Student: The target is the YbjN domain-containing protein from Corynebacterium nuruki.

Target sequence: MRLDALTGLLDEAEVDYQISNGVAVVVLPGEKRLKTNALFIPQDGMFRVEAFVCRAVEEAHTEVYRLLLQHNRRAFGVHYTLDNNNDIYLAGQLPDSVTAEDIQRVLGQILELADGDFNHILELGFESSIRREWKWRLKRGEPTFNLAAFQRLRPDYEEGRPESPVAPGEGTLPPAPGQ

Starting minibinder: MTIEEIDKELDRLEEEYMKDPENASEELRKRAEELVKEAFRIDLTEGNRIYQQVYGDPFSPLGLLEDFPNPKDFLEE

Co-folded model of the target and the binder:
């Protein structure tokens, strides 16, 4: 597919995008404050869609990869894959015959998977790092906003306890891990 | 710079931040933004990965802001 044909489809789909180095970039906002960048890359007779999801997990590889493979059964147009460094991507190749409606479905699928699975992938694949980060931040009185999705992994977790992930007055920082 | 050099410099900035997070400077964040922009200039796929690792990774101390840069701000027309 030529780039001008691809941008024509994006325009018809009423999708905001920016062109860089022959690639169309679409930014998808997430509910969990993760922005997902969908790349639309023209190729001969098709185009590639690609979105980075998560860096290589540190542990529980079997559980994580099983989750990814199971969710691939329901995916439309994109699927979880690993690159050479085991970083997790959503990727797909779509023919020139795709419609603007197909583009919208693919973008919806990327958002549902990447934003929807992100915390579960981290909870499985980075459990030890999350537990260490909880301990370090609680001990130092650091903000814990980045760990709010992982209450079950804090050292003082009690079932049914009201959510209080940060010290009073420290809930203004965005999510960020320590490694 | 190469992508490998950019990754290495970002690791150094993360280490510097972790030494004194309460006094982390705007210069550290500005340097990270410059590196992400350079990565996009070299290779769009690598730039996208590096952007997400800096701002979208909850373990990245450089992404502690509630308000991250839009990836479009790193792209050159």
């Amino acid at each position: 597919m030529r780039l001008d044909a691809l941008t024509g489809l994006l325009d018809e789909a009423e999708v905001d995008y920016q062109i860089s180095n022959g690639v169309a970039v679409v930014v998808l906002p997430g509910e969990k404050r993760l922005k997902t960048n969908a790349l639309f890359i023209p190729q001969d007779g098709m185009f590639r869609v690609e979105a980075f999801v998560c860096r290589a997990v540190e542990e529980a590889h079997t559980e994580v990869y099983r989750l990814l493979l199971q969710h691939n059964r329901r995916a439309f147009g994109v699927h979880y894959t690993l690159d050479n460094n085991n970083d997790i991507y959503l990727a797909g190749q779509l023919p020139d015959s795709v419609t603007a409606e197909d583009i919208q479905r693919v973008l919806g699928q990327i958002l549902e998977l990447a934003d929807g699975d992100f915390n579960h992938i981290l909870e499985l694949g980075f459990e030890s790092s999350i537990r260490r980060e909880w301990k370090w931040r609680l001990k130092r009185g650091e903000p814990t906003f980045n760990l709010a999705a992982f209450q079950r992994l804090r050292p003082d977790y009690e079932e049914g306890r009201p959510e209080s992930p940060v010290a009073p007055g420290e809930g203004t920082l965005p999510p960020a891990p320590g490694q | 710079m190469t992508i490998e050099e950019i990754d290495k410099e970002l690791d150094r900035l993360e280490e510097e931040y972790m030494k004194d997070p309460e006094n982390a400077s705007e210069e550290l964040r500005k340097r990270a933004e410059e590196l992400v922009k350079e990565a996009f200039r070299i290779d769009l796929t690598e730039g996208n990965r590096i952007y997400q690792q800096v701002y979208g990774d909850p373990f990245s101390p450089l992404g502690l802001l509630e308000d991250f840069p839009n990836p479009k701000d790193f792209l050159e027309e």

All structures and outcomes here are computed rather than measured.

How does the binder's Met18Gln + Leu44Val + Gln53Ile change binding?

Tutor: It greatly boosts predicted binding, and this variant becomes the parent. In binder helix 3, Ile53 rests against target Phe52 and Arg55, which the glutamine only grazes, while Val44 keeps leucine's contacts with target Ser20 and Val23. In helix 1, binder residue 18 trades packing on target Trp136 for a hydrogen bond to Arg132. Better nonpolar packing may help, but the pose moves and no edit can be credited alone.

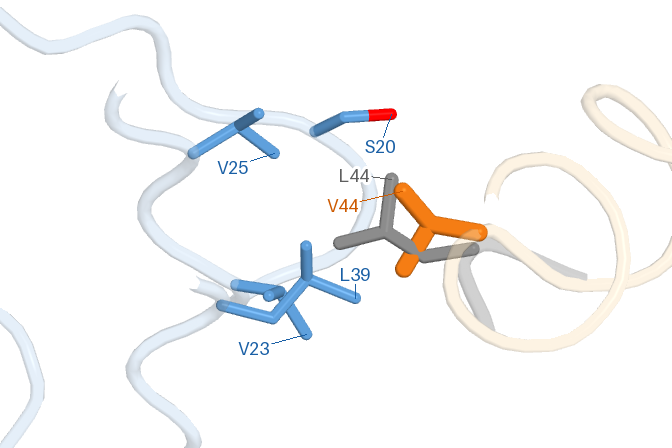
Leu44Val, with the old side chain gray, the new one orange, and target Ser20, Val23, Val25 and Leu39 blue. Here and below, any dashes link polar atoms that lie close in one sampled model; only those that persist from model to model count as bonds in the text.

Student: Is Val44Thr + Gln52Arg enhancing, neutral or detrimental?

Tutor: Strongly detrimental to predicted affinity. In helix 3, Thr44 adds hydrogen bonds to target Ser20 and Asn21, and Arg52 adds others to target Thr36 and the backbone of Phe52 and Val53. However, the binder shifts, and its Pro58 and Phe59 lose contact with target Phe118 and Leu122, respectively. New hydrogen bonds may not repay lost hydrophobic packing.

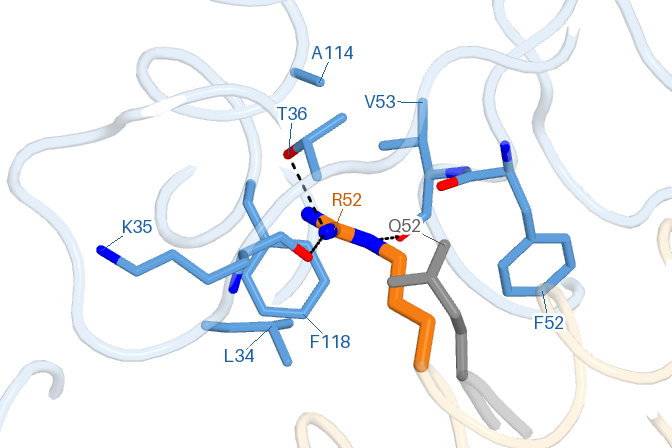
Gln52Arg among target Leu34, Lys35, Thr36, Phe52 and Val53.

Student: With Pro21Leu + Phe68Glu, is binding tightened or loosened?

Tutor: Greatly loosened, by the look of the prediction. Both are loop positions. Leu21 keeps proline's contact with target Trp136 and adds Glu142. Binder Phe68 lies against target Leu34 and Lys35, with a backbone hydrogen bond to the latter, whereas Glu68 merely brushes Lys35. A carboxylate probably covers that surface poorly, despite the nearby positive charge.

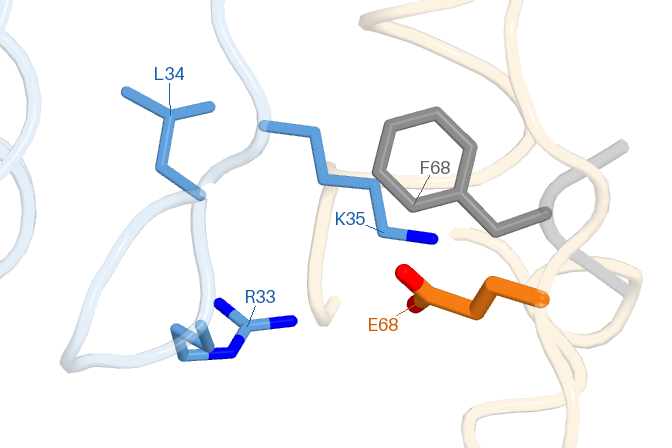
Phe68Glu beside target Arg33, Leu34 and Lys35.

Student: How does Tyr51Trp + Phe68Val stack up against the parent?

Tutor: Far behind it in predicted binding. In helix 3, Trp51 leans on target Lys35, which the tyrosine hardly reaches. But Val68 gives up the packing on target Leu34 and Lys35 and the backbone bond, suggesting that being hydrophobic is not enough there.

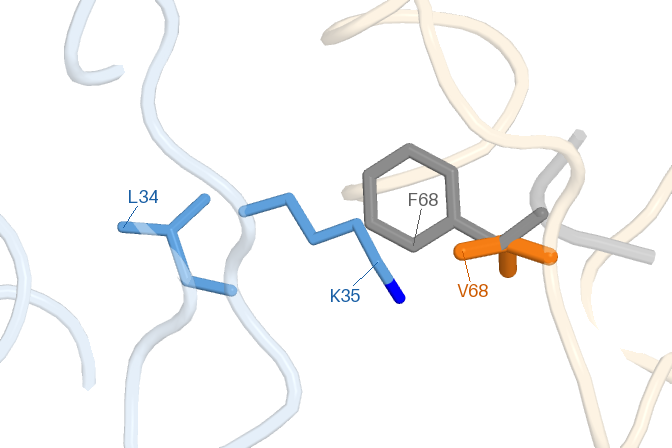
Phe68Val beside target Leu34 and Lys35.

Student: How does Pro21Trp + Arg49Tyr bind compared with the parent?

Tutor: It is predicted to bind more weakly. Binder residue 21 leaves target Trp136 for Gly141, Glu142 and Pro143, and the pose changes. In helix 3, Tyr49 still touches target Phe52 but, being neutral, cannot keep arginine's salt bridge to target Asp87. Either edit could be responsible.

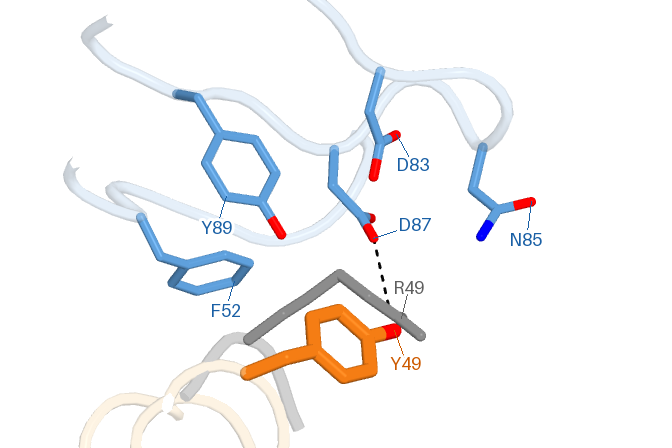
Arg49Tyr near target Phe52, Asp87 and Tyr89.

Student: Does Phe68Arg raise, lower or preserve binding?

Tutor: It lowers predicted binding sharply. Arg68 still touches target Leu34 but loses both the packing and the backbone bond with Lys35. Elsewhere, binder Leu65 parts from target Asn146. This lone edit shows that position 68 matters, and a flexible, positive side chain may settle poorly beside a lysine.

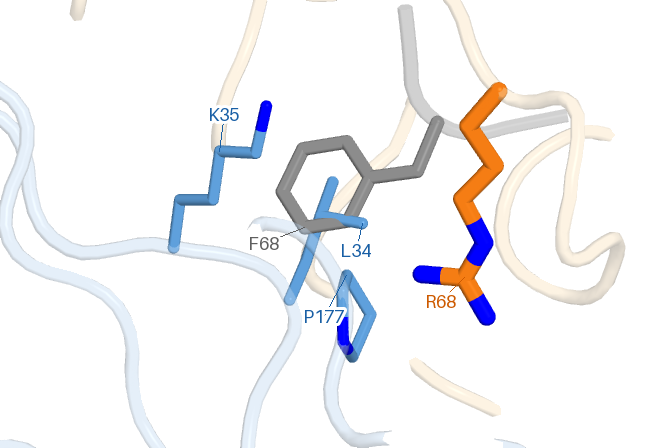
Phe68Arg with target Leu34, Lys35 and Pro177.

Student: What does Val44Pro do to binding?

Tutor: It leaves predicted binding about as is, so the parent keeps Val44. Proline, also compact and nonpolar, retains target Ser20 and Val23 and adds Asn21. Binder residues 40 to 42 gain backbone hydrogen bonds to target Ser20 or Asn21, while binder Pro21 and Glu22 lose target Trp136 and Arg140. These changes may cancel out.

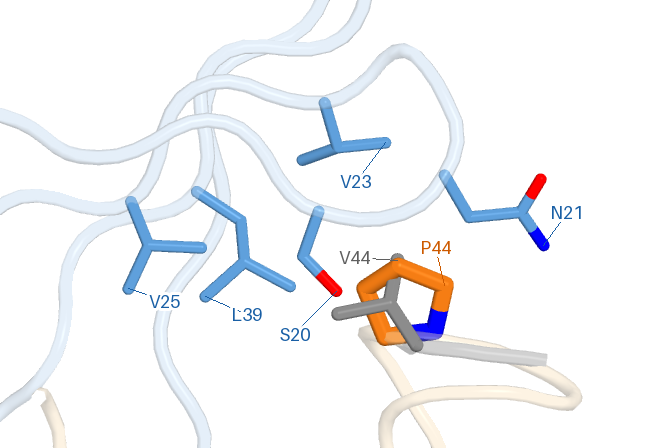
Val44Pro near target Ser20, Asn21 and Val23.

Student: How would you classify the effect of Pro21Phe + Val44Arg + Leu65Asp on affinity?

Tutor: Highly detrimental, as modelled. Phe21 keeps target Trp136 and adds Glu142 and Pro143. Arg44 replaces valine's packing with a hydrogen bond to target Ser20, loop residue Asp65 loses leucine's contact with target Asn146, and the binder repositions. Putting charges in place of two nonpolar side chains plausibly costs more than the ring gains.

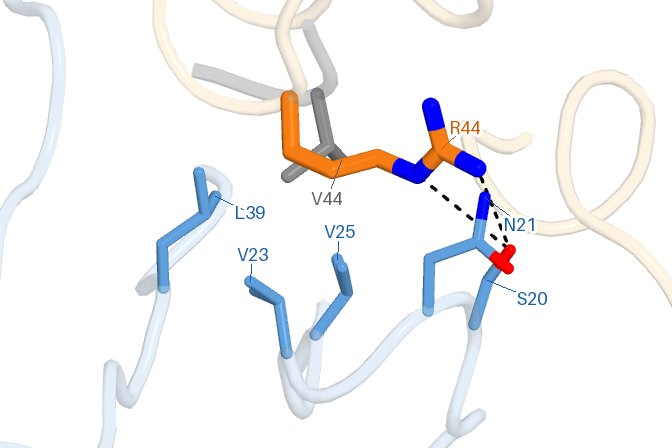
Val44Arg near target Ser20, Val23 and Leu39.

Student: Does Pro21Trp + Phe59Arg + Glu77Leu tighten or loosen binding?

Tutor: It loosens it, going by the prediction. In the binder's loop, Arg59 keeps phenylalanine's hydrophobic partners, target Leu122, Phe126 and Ile130, but brings a positive charge close to target Arg55, which may repel it. Binder residue 21 also moves from target Trp136 to residues 140 to 143, so the cause is uncertain. The binder's terminal residue 77 makes little contact either way.

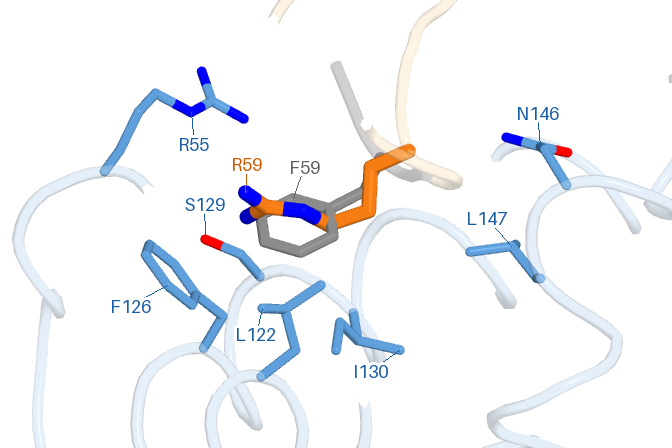
Phe59Arg among target Arg55, Leu122, Phe126 and Ile130.

Student: Where does Gln18Asp + Thr45Ser stand against the parent?

Tutor: Ahead in predicted binding, so it becomes the parent. In helix 3, Ser45 exchanges threonine's packing on target Leu39 for a hydrogen bond to target Glu50, and binder Val44 picks up Leu39. Asp18 loses the bond to target Arg132 and has no lasting partner. The smaller hydroxyl side chain may fit better beside Glu50, though neither edit is tested alone.

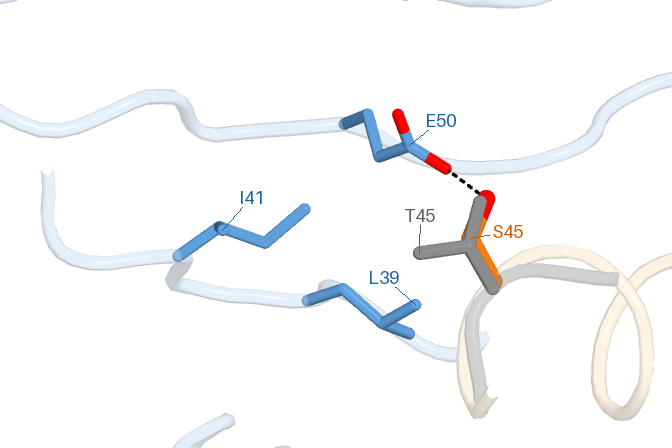
Thr45Ser with target Leu39, Ile41 and Glu50.

Student: How well does Phe40Glu + Phe68Ile bind relative to the parent?

Tutor: Far more weakly, by prediction. In the parent, Phe40 of helix 2 only skims target Asn21, while binder Phe68 covers target Leu34 and Lys35. The variant cannot be placed reliably on the target, so there are no new contacts to explain the drop.

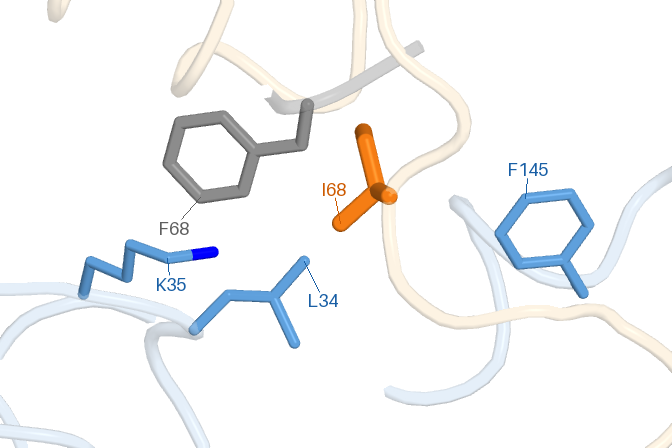
Phe68Ile, with the variant laid onto the parent's pose, near target Leu34, Lys35 and Phe145.

Student: Is binding raised, lowered or preserved by Phe59Thr + Pro61Lys?

Tutor: Predicted binding is raised, and both loop edits are carried forward. Thr59 gives up target Phe126, keeps Ile130, adds Ser129 and hydrogen-bonds to Arg55. Where Pro61 has no stable contact, Lys61 forms a salt bridge with target Glu133 and lies against Trp136. Lysine's charged tip and long hydrocarbon stem seem suited to that pair. Binder Tyr17 also gains target Trp136 and Glu142. Each edit's share is unknown.

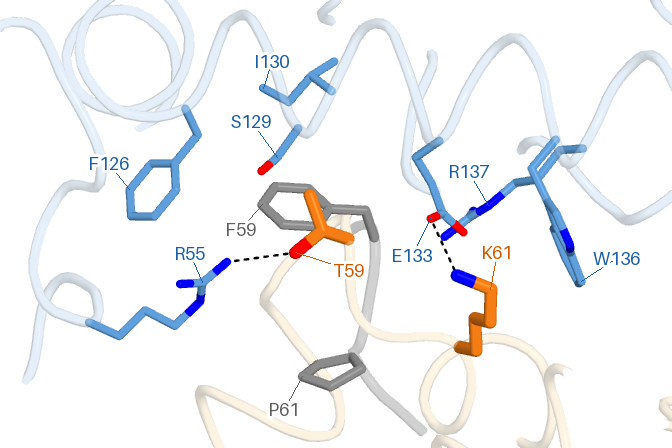
Phe59Thr + Pro61Lys with target Arg55, Ser129, Ile130, Glu133 and Trp136.

Student: Briefly, how does Val44Trp + Leu64Met change binding?

Tutor: It severely erodes predicted binding. Trp44 touches target Val25 instead of Val23, and binder Leu75 loses target Ser20 and Val25, as though the bulky ring crowds it out. In the loop, Met64 loses leucine's packing on target Arg137 and Pro143, another possible cause.

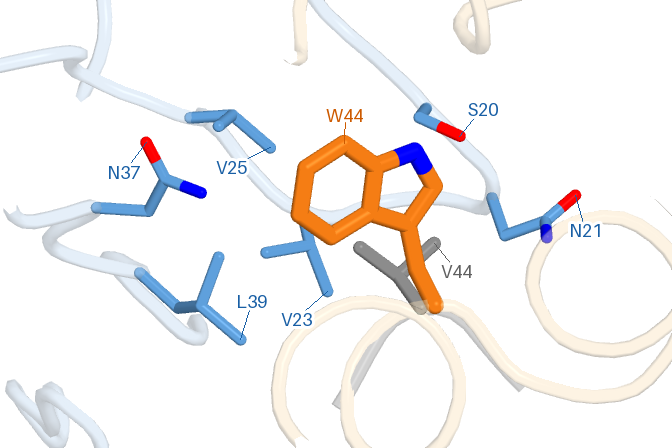
Val44Trp among target Ser20, Val23, Val25 and Leu39.

Student: Would you call Glu66Asp enhancing, neutral or detrimental?

Tutor: About neutral for predicted affinity, so the parent stays. Neither side chain holds a steady target contact from this loop position, and the charge is unchanged. Binder Pro71 gains contact with target Lys35, to no evident benefit.

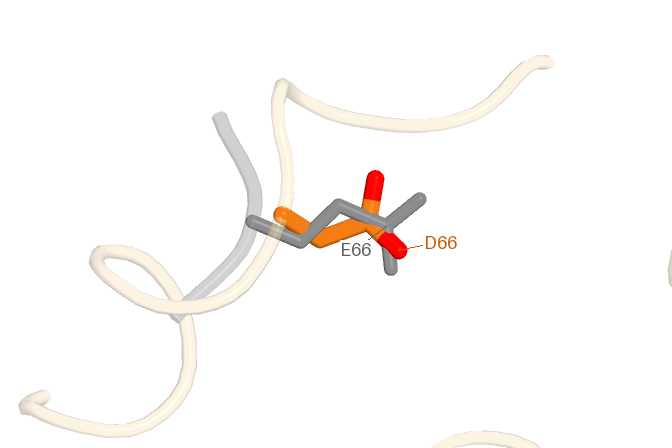
Glu66Asp, with no target residue close enough to draw.

Student: With Phe68Pro, is binding tighter or looser?

Tutor: Tighter, to judge by the prediction, and the edit is kept. Pro68 sits against target Arg33 and Leu34, giving up phenylalanine's packing and backbone bond with Lys35. Binder Tyr51 and Gln52 also close onto target Leu34. So neither an aromatic ring nor that bond is essential. Proline may shape the binder's loop so that it packs in another way.

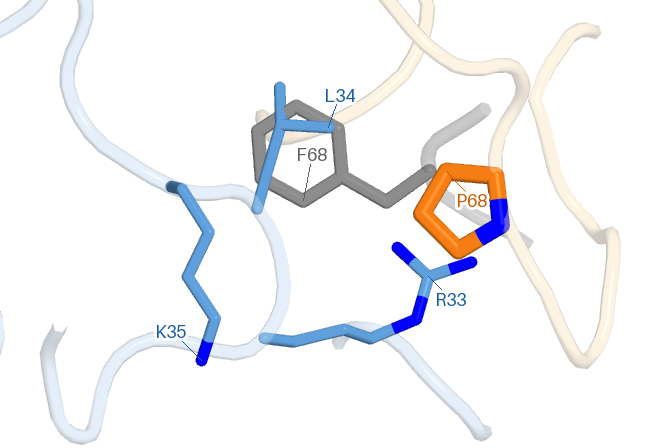
Phe68Pro beside target Arg33, Leu34 and Lys35.

Student: Which design is best overall?

Tutor: That Phe68Pro variant, with a confidently modelled interface and predicted binding far better than at the start. Altogether it carries Met18Asp + Leu44Val + Thr45Ser + Gln53Ile + Phe59Thr + Pro61Lys + Phe68Pro.

Final sequence: MTIEEIDKELDRLEEEYDKDPENASEELRKRAEELVKEAFRIDVSEGNRIYQIVYGDPTSKLGLLEDPPNPKDFLEE

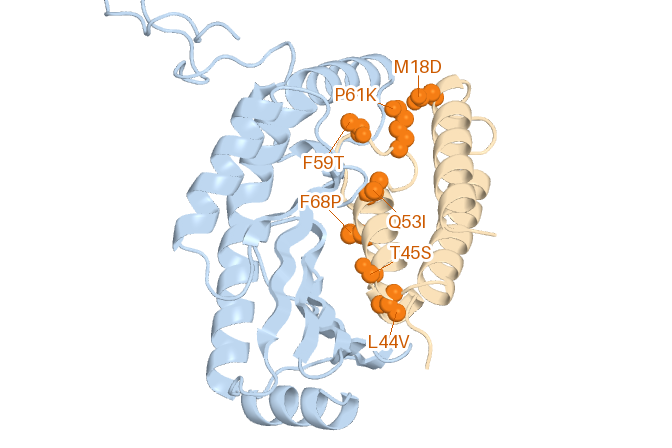
The final complex, with the target pale blue, the binder pale orange, and side chains that differ from the start as orange spheres.

Student: What does this target want from a binder?

Tutor: Along binder helix 3, the predictions favor a compact nonpolar residue at 44 against target Ser20, Val23 and Leu39, a small hydroxyl at 45 for target Glu50, and a hydrophobic residue at 53. Binder Ile53, Arg49 and Gln52 all meet target Phe52, while binder Asn48 hydrogen-bonds to target Asn37.

In the following loop, they favor Asp57 and Thr59 as polar partners for target Arg55, a positive residue at 61 for target Glu133, and nonpolar packing from binder Pro58 and Leu64. At 68 they favor proline, then phenylalanine, each covering target Leu34 and a neighbor.

They disfavor arginine at binder position 68. Less certainly, because those edits come in combinations, they argue against glutamate, valine or isoleucine there, polar or very bulky residues at 44, a positive charge at 59, and large replacements for Pro21. Above all, they favor adding polar contacts while keeping the target's hydrophobic patches covered.